Side-chain changes at the interface of a nanobody with holo-[acyl-carrier-protein] synthase

The target was a bacterial holo-[acyl-carrier-protein] synthase with the sequence: MILGIGSDIVHVPRIARAMEKPRFLARVYTPGERAYAQGRRAGAAASFAARFAGKEAVLKAFGTGLRDGTLRDIEILPDALGAPQVTLAGRFAERAAKLGVAKIWMTLSHEREYATAYCVLEGQR

The starting binder was a nanobody (VHH) with the sequence: QVQLQESGGGLVQAGGSLRLSCAVSGILVSLAAMYWYRQAPGKQRELVAIIRSSGRIEYADSAKGRFTISRDNTKNTVYLQMDNLKPEDTAVYYCNATYNNTFYWGQGTQVTVSS

A model of the two together, with the target as the first chain:
Amino acid sequence: MILGIGSDIVHVPRIARAMEKPRFLARVYTPGERAYAQGRRAGAAASFAARFAGKEAVLKAFGTGLRDGTLRDIEILPDALGAPQVTLAGRFAERAAKLGVAKIWMTLSHEREYATAYCVLEGQR
Amino acid sequence: QVQLQESGGGLVQAGGSLRLSCAVSGILVSLAAMYWYRQAPGKQRELVAIIRSSGRIEYADSAKGRFTISRDNTKNTVYLQMDNLKPEDTAVYYCNATYNNTFYWGQGTQVTVSS
Repeated sequence: MILGIGSDIVHVPRIARAMEKPRFLARVYTPGERAYAQGRRAGAAASFAARFAGKEAVLKAFGTGLRDGTLRDIEILPDALGAPQVTLAGRFAERAAKLGVAKIWMTLSHEREYATAYCVLEGQR
Repeated sequence: QVQLQESGGGLVQAGGSLRLSCAVSGILVSLAAMYWYRQAPGKQRELVAIIRSSGRIEYADSAKGRFTISRDNTKNTVYLQMDNLKPEDTAVYYCNATYNNTFYWGQGTQVTVSS
């Protein structure tokens, strides 16, 4: 059963500008996400923007907002096939357990100046 | 077929220690996010600890300083060392693995702490 759905679109230059501020990357992204996206070199801003959109899509799918959690509690990294894999911690791990989330579907896209993400939360049967 | 089997629960006096184990088959614990949750009677299931595939560890406030999560990649097993146990730690403890966006649950092991 579908427990929630969310999507987001992010302007890549907005993320590029935010990256100029001290601590933005550390406040929003996990160490694994920073290592992965910075490894994209010229593509780093797009990679961060896609993950930002992904985190926002997860928030919308839960429908509870951030509350007392952080965006670092939502980690989005590629699996072996390059597909986004979502790992939850903190309050989002608790919310997922409470709601009976069995699977998180995530897709990321980027074209020119925009990054998008879609998220579906699936429960047990 | 992914299976998680918890063990090591039981009855212990307050101040005592227990080590829980979660033996995993069907996936590698080194590639998953591994969790311990607990559920006390009449309460909702709550997060206790997580160890991510990267090795990064987080604890709930109730577990900090007393509980230690670890993994043994050779045995494909995750542990929860619980020290200085208190009656309020009484619960069924569940292992969870998150891999490939899918959540896998064990059956749980009972921990009872007497005063």

The site lay mainly along target strands, around Glu75, Gln85 to Leu88 and Ala102 to Ile104, and on a helix bearing Ala93, Glu94, Ala97 and Lys98. The binder's CDR3 met the strands through Asn100, Asn101 and Phe103, while its framework residues Tyr37, Gln44, Leu47 and Trp105 lay against the helix. Binder Tyr35 in CDR1 hydrogen-bonded to the backbone of target Leu88, and binder Arg52 in CDR2 formed a salt bridge with target Glu75.

Residues were numbered sequentially along each chain, without an antibody numbering scheme. Each trial changed the best binder so far, termed the working design, and was compared with it. Every structure described here, like every gain, loss or absence of effect, was computed rather than measured.

The first trial, p.Ala33Asn/p.Glu58Asn, was predicted to diminish binding greatly. Binder Ala33 had only grazed target Thr87, and binder Glu58 had sat near the like charge of target Asp73. Removing that charge might have relieved a repulsion, yet the variant could not be placed reliably on the target. The earlier contacts did not explain the loss, and neither change was kept.

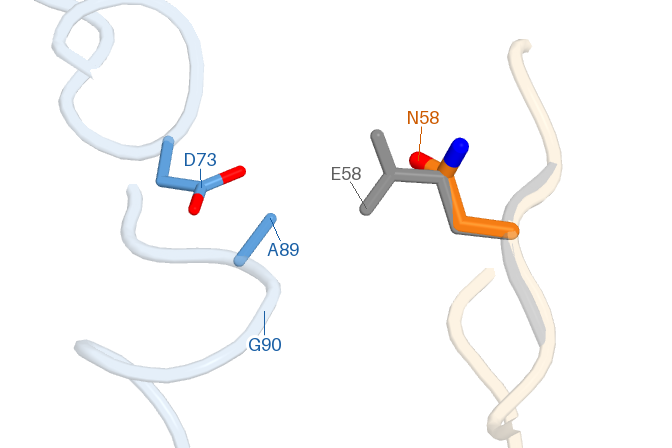
The p.Glu58Asn change, laid onto the earlier design's pose, with the old side chain in gray, the new one in orange and target Asp73, Ala89 and Gly90 in blue. Only one of the repeated predictions is pictured each time, with dashes for its possible hydrogen bonds; the text goes by what most predictions agree on, which may be fewer bonds.

With p.Tyr99Pro/p.Asn101Leu, the nanobody was predicted to bind far more weakly. Binder Tyr99 had made only slight contact with target Gln85, but binder Asn101 had hydrogen-bonded to the target backbone at Pro84, Val86 and Ile104. No dependable complex emerged for the variant. A leucine side chain cannot form hydrogen bonds, and proline restricts the shape of a loop, so either change could have unsettled CDR3.

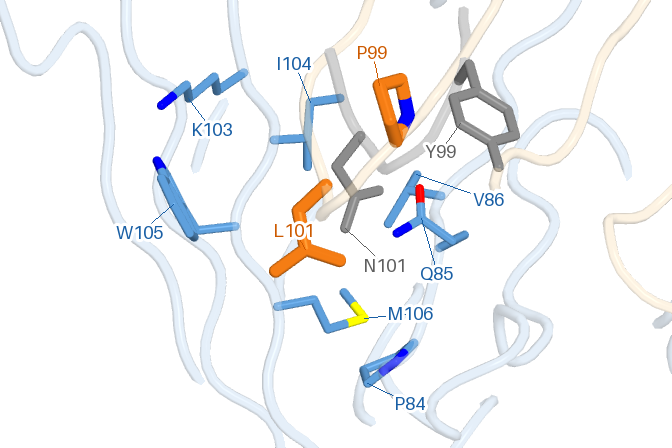
The p.Tyr99Pro/p.Asn101Leu changes beside target Pro84 to Val86 and Lys103 to Met106.

The single change p.Phe103Gln was expected to hurt severely. The ring of binder Phe103 had rested against target Ala96, Val101, Ala102 and Ile104, while its backbone hydrogen-bonded to that of Ala102. With glutamine, the binding mode became uncertain. Since glutamine could in principle keep the backbone bond, the likelier cause was a polar amide facing a nonpolar patch. The starting sequence remained the working design.

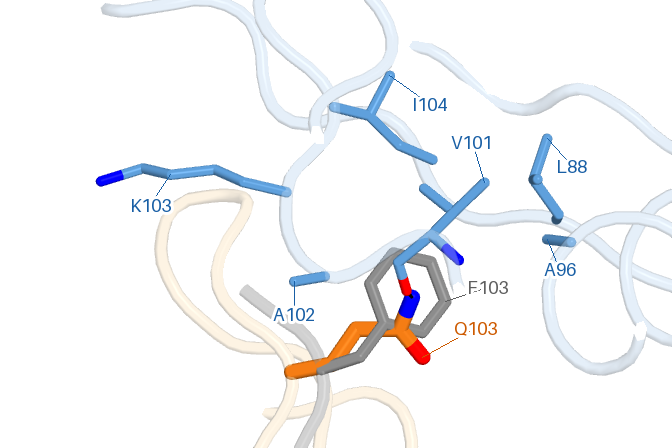
The p.Phe103Gln change among target Leu88, Ala96 and Val101 to Ile104.

In the fourth trial, p.Asn100Arg was predicted to boost binding greatly. Binder Asn100 had hydrogen-bonded through its backbone to target Gln85, whereas the arginine brushed target Asp79, Leu81, Gln85 and Lys103. At the helix, binder Tyr37 shifted its packing from target Ala97 to Ala93, and the backbone of binder Leu47 gained a hydrogen bond to target Glu94, although binder Glu46 also came near that like charge. Attraction to Asp79 may have contributed, but such light contacts did not fully explain the gain. Arg100 entered the working design.

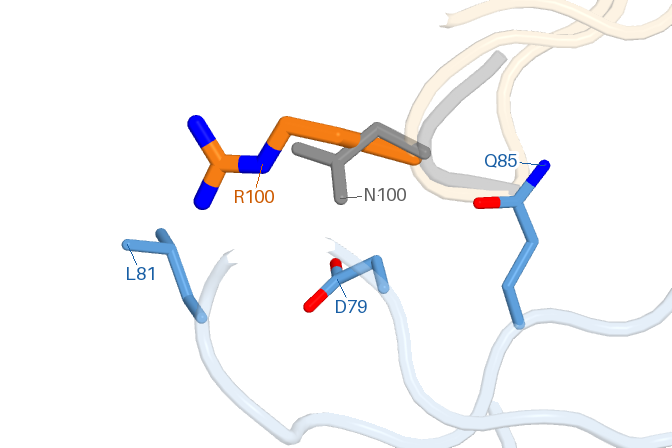
The p.Asn100Arg change with target Asp79, Leu81 and Gln85.

Under p.Ala33Pro/p.Arg52Tyr, the modelled interface deteriorated. Binder Pro33 made fuller contact with target Thr87 than alanine had, and binder Tyr52 lay against target Glu75 and Thr87, but the salt bridge to Glu75 was gone. The added packing probably failed to make up for the lost charge pair, although the proline could have carried its own cost. The pair was not retained.

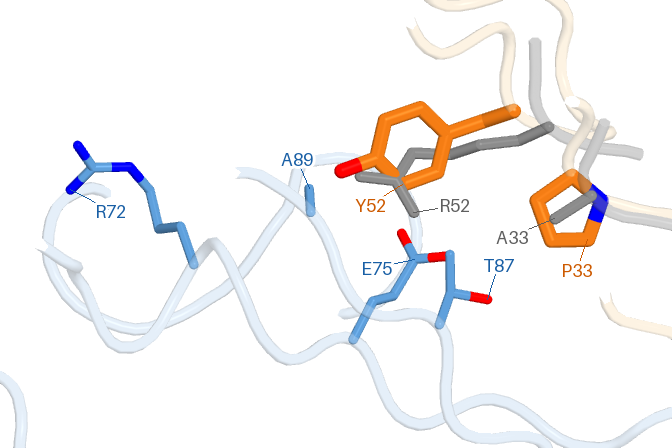
The p.Ala33Pro/p.Arg52Tyr changes near target Arg72, Glu75, Thr87 and Ala89.

The next trial, p.Arg52Tyr/p.Thr102Asp, was predicted to weaken binding sharply. Tyrosine again removed the binder's positive partner for target Glu75, while aspartate replaced a CDR3 threonine that had skimmed target Ala102 and Lys103. The variant found no well-defined position on the target and was discarded. Any attraction between the new acid and target Lys103 was apparently insufficient, though the loss could not be assigned to either change alone.

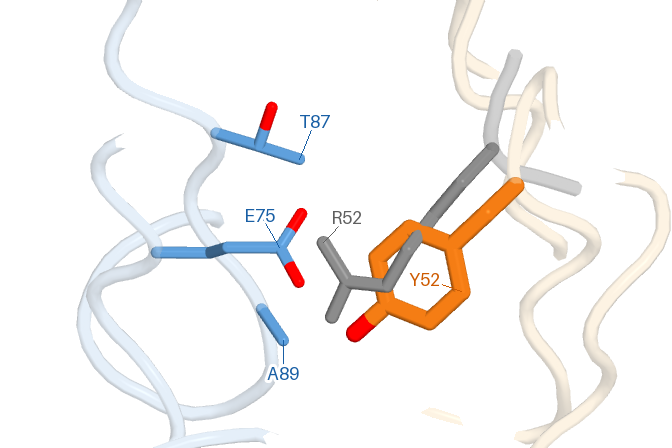
The p.Arg52Tyr change with target Glu75, Thr87 and Ala89.

The combination p.Tyr35Gln/p.Thr102Trp was expected to hurt considerably. Binder Tyr35 had both leaned on target Leu88 and hydrogen-bonded to its backbone, whereas binder Thr102 had made only marginal contacts. The variant's placement was too uncertain to reveal new ones. Glutamine may have lacked the reach and flat surface of tyrosine, or tryptophan may have crowded the target strand beside CDR3. Neither was adopted.

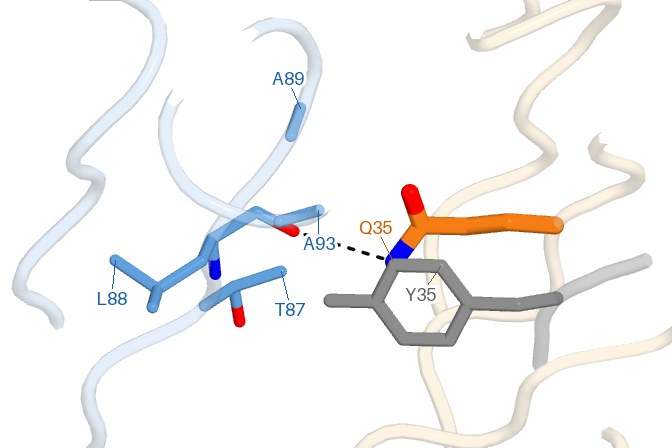
The p.Tyr35Gln change beside target Thr87, Leu88, Ala89 and Ala93.

In CDR2, p.Ile50Tyr/p.Arg56Ile gave a variant predicted to bind much more weakly. Binder Ile50 had lightly touched target Thr87 and Leu88, and binder Arg56 had contacted target Pro31 and formed a salt bridge with target Glu75. No trustworthy arrangement was obtained after the changes. Loss of positive charge near Glu75 and excess bulk at binder position 50 were both plausible causes, and the working design stood.

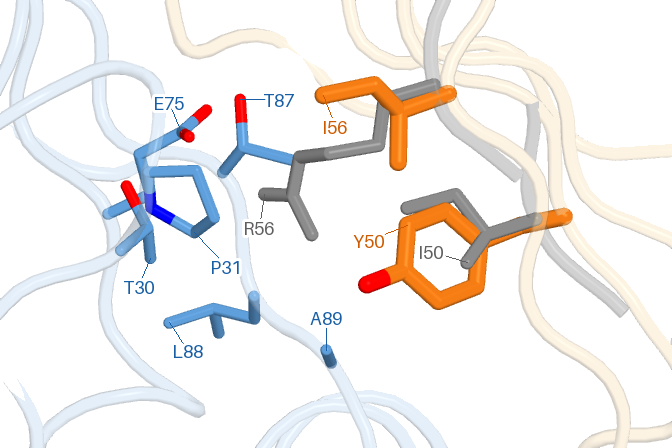
The p.Ile50Tyr/p.Arg56Ile changes with target Pro31, Glu75, Thr87 and Leu88.

The charge reversal p.Glu58Lys was predicted to diminish binding markedly. In the working design, binder Glu58 had only grazed target Ala89, and the lysine variant could not be positioned with confidence. A positive residue might have seemed suited to nearby target Asp73, so the contacts offered no explanation. Together with the first trial, this suggested that Glu58 mattered in some way its contacts did not show, and it stayed.

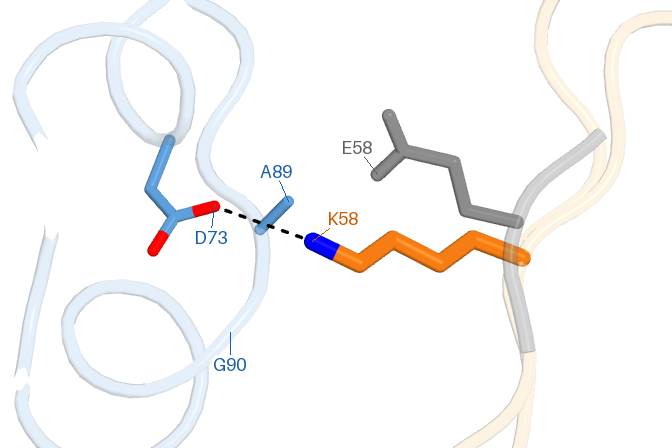
The p.Glu58Lys change near target Asp73, Ala89 and Gly90.

In the tenth trial, p.Val29Ile/p.Arg52Lys/p.Ser53Arg was predicted to strengthen binding. Binder position 29 had no persistent target contact before or after. Binder Lys52 preserved the salt bridge with target Glu75 and also lay against that residue, while binder Arg56 lost its own bridge to it. Where binder Ser53 had made no lasting contact, arginine hydrogen-bonded to the backbone of target Pro78 and rested on target Gln85. This longer reach was a plausible source of the gain, but no variant isolated it. All three changes were carried forward.

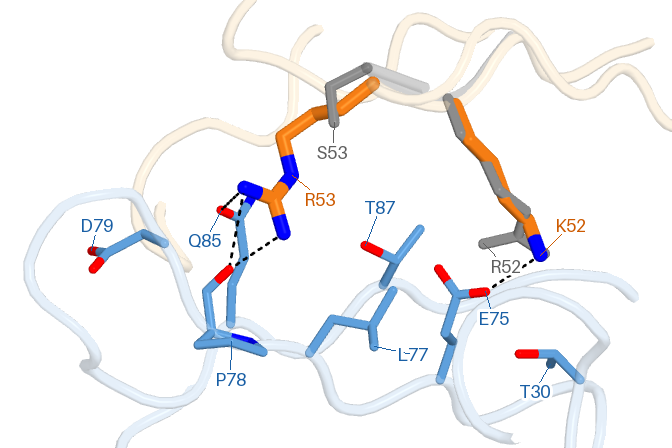
The p.Arg52Lys/p.Ser53Arg changes with target Glu75, Pro78, Asp79 and Gln85.

With p.Arg100Tyr, the modelled interface deteriorated substantially. Binder Arg100 had been in glancing contact with target Gln85 and Lys103, and tyrosine touched these residues and target Asp79 just as lightly. Binder Arg53 also lost its packing against target Gln85. These differences were small for so large an effect. Because arginine had now outperformed both asparagine and tyrosine, its positive charge near Asp79 seemed the likeliest advantage, and it was retained.

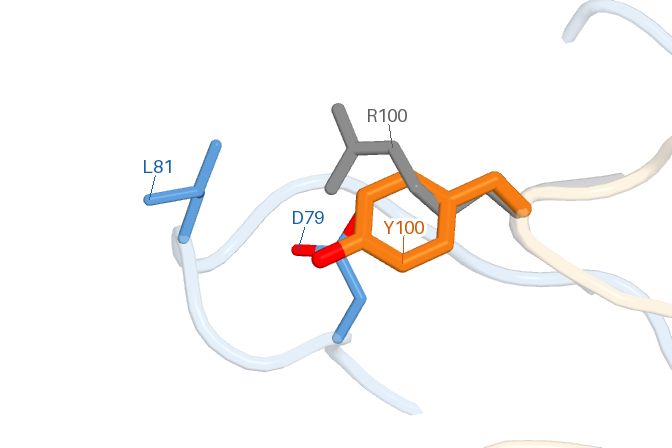
The p.Arg100Tyr change beside target Asp79 and Leu81.

The CDR3 variant p.Thr98Leu/p.Phe103Tyr was predicted to bind more tightly. Binder Thr98 had scarcely reached target Val86, whereas leucine settled against target Gln85 and Thr87. Binder Tyr103 kept the contacts with target Val101, Ala102 and Ile104 and the backbone bond to Ala102, though not the contact with Ala96. Binder Arg53, Arg100 and Thr102 gained packing against target Asp79, Leu81 and Lys103, respectively. In exchange, packing lapsed between binder Tyr35 and target Leu88 and between binder Arg53 and target Gln85, and binder Asn101 lost its hydrogen bond to target Pro84. CDR3 may have fitted the strands better overall, but the credit belonged to the pair, and both joined the working design.

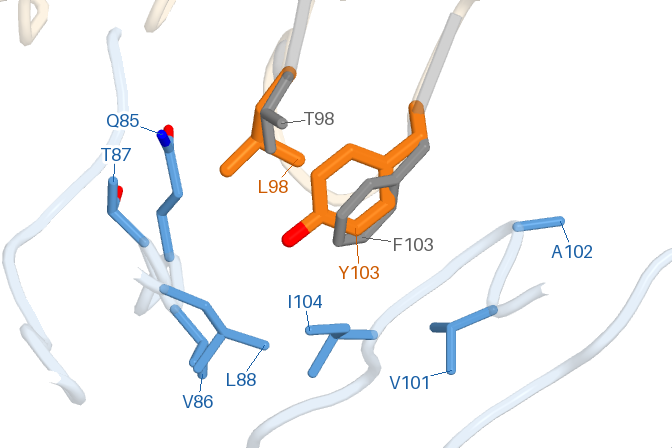
The p.Thr98Leu/p.Phe103Tyr changes with target Gln85, Thr87, Val101, Ala102 and Ile104.

The triple change p.Ala33Pro/p.Leu98Thr/p.Arg100Gly was predicted to weaken binding greatly. Besides replacing binder Ala33 next to target Thr87, it removed the leucine that covered target Gln85 and Thr87 and the arginine that by now contacted target Leu81 and formed a salt bridge with target Asp79. No reliable complex remained. The lost side-chain contacts, perhaps compounded by the flexibility of glycine, could have accounted for this, and the variant was set aside.

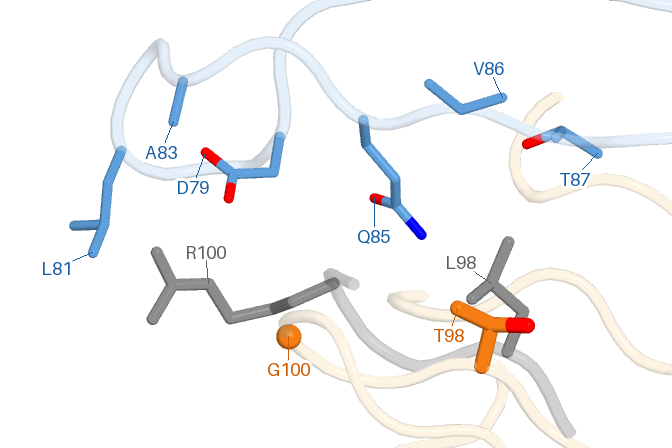
The p.Leu98Thr/p.Arg100Gly changes near target Asp79, Leu81, Gln85 and Thr87.

In CDR1, p.Tyr35Trp was expected to hurt badly. Binder Tyr35 had hydrogen-bonded to the backbone of target Leu88, and with tryptophan the nanobody's orientation was unresolved. Tryptophan is aromatic and can donate a hydrogen bond, but it is bulkier and places its donor differently. The position therefore seemed to depend on the particular geometry of tyrosine, a reading consistent with the earlier glutamine variant. Tyr35 was kept.

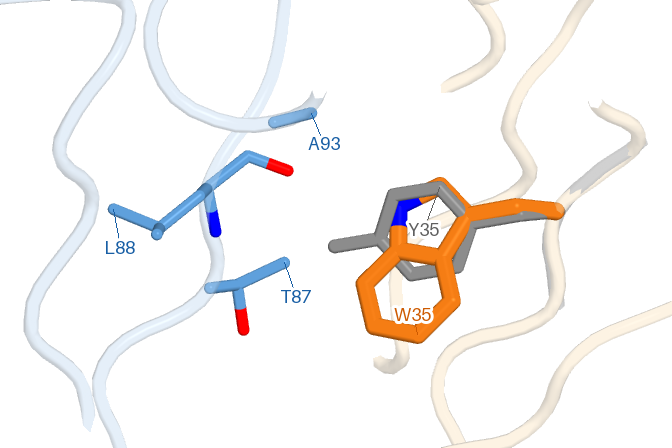
The p.Tyr35Trp change, laid onto the earlier design's pose, with target Thr87, Leu88 and Ala93.

The combination p.Arg53Met/p.Leu98Asn/p.Tyr103Met was predicted to leave binding about the same. Binder Met53 lay against target Gln85 in place of the arginine's contacts with target Pro78 and Asp79. Binder Asn98 traded packing for hydrogen bonds, from its own backbone to target Gln85 and to the backbone of target Val86. Binder Met103 kept the backbone bond to target Ala102 and the contacts with Ala102 and Ile104, suggesting that a nonpolar chain could stand in for a ring. Binder Arg100 and Asn101 gained hydrogen bonds to target Gln85 and Pro84, respectively, while binder Leu47 and Thr102 lost packing against target Gly90 and Lys103. Gains and losses appeared to cancel, and the working design was unchanged.

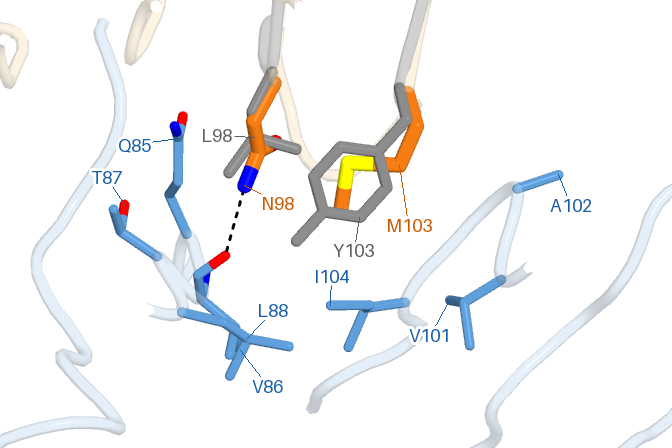
The p.Leu98Asn/p.Tyr103Met changes with target Gln85 to Leu88, Val101, Ala102 and Ile104.

The single change p.Leu98Glu was predicted to diminish binding steeply. Binder Leu98 had covered target Gln85 and Thr87, and the glutamate variant had no convincing placement. Threonine and, alongside other changes, asparagine had been accommodated here, so polarity alone was an unlikely cause. More probably, a negative charge was costly to bury against the strand without a positive partner. The change was rejected.

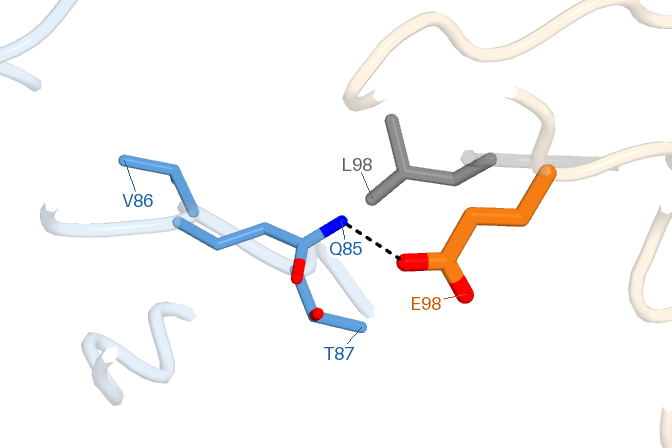
The p.Leu98Glu change beside target Gln85, Val86 and Thr87.

The best design overall came from the twelfth trial and had the sequence: QVQLQESGGGLVQAGGSLRLSCAVSGILISLAAMYWYRQAPGKQRELVAIIKRSGRIEYADSAKGRFTISRDNTKNTVYLQMDNLKPEDTAVYYCNALYRNTYYWGQGTQVTVSS

It differed from the start by p.Val29Ile/p.Arg52Lys/p.Ser53Arg/p.Thr98Leu/p.Asn100Arg/p.Phe103Tyr. It was predicted to bind far more tightly than the starting nanobody, and its interface was modelled with confidence.

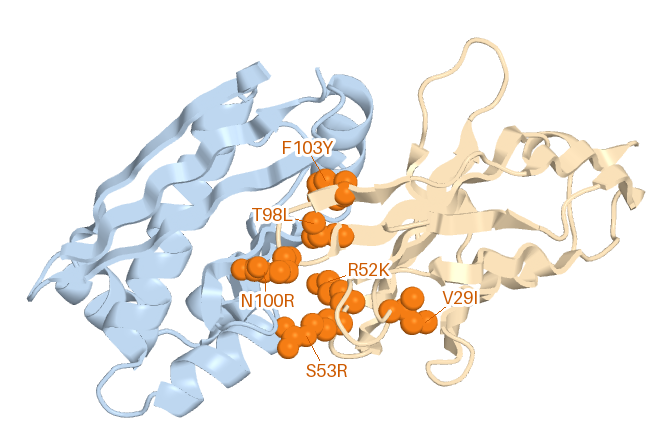
The whole final complex, with the target in pale blue, the binder in pale orange and the side chains that differ from the start as orange spheres.

Taken together, the predictions favored a binder whose CDR3 hydrogen-bonded to the target's strand backbone, with asparagine at binder position 101, and whose framework Tyr37, Gln44, Leu47 and Trp105, never varied, covered the helix. Binder position 103 suited a sizeable, largely nonpolar side chain against target Ala102 and Ile104, position 98 suited leucine or possibly another uncharged residue, and position 35 called for tyrosine to reach the backbone of target Leu88. Positive charge was favored opposite the target's acids, most clearly as arginine at binder position 100 near Asp79. Combined changes also supported lysine or arginine at binder position 52, facing target Glu75, and arginine at position 53.

The predictions argued against putting glutamate at binder position 98, glutamine at 103, tryptophan at 35 or tyrosine at 100 and, less directly, against removing positive charge near target Glu75. They also favored leaving binder Glu58 in place, despite the like charge of target Asp73 beside it.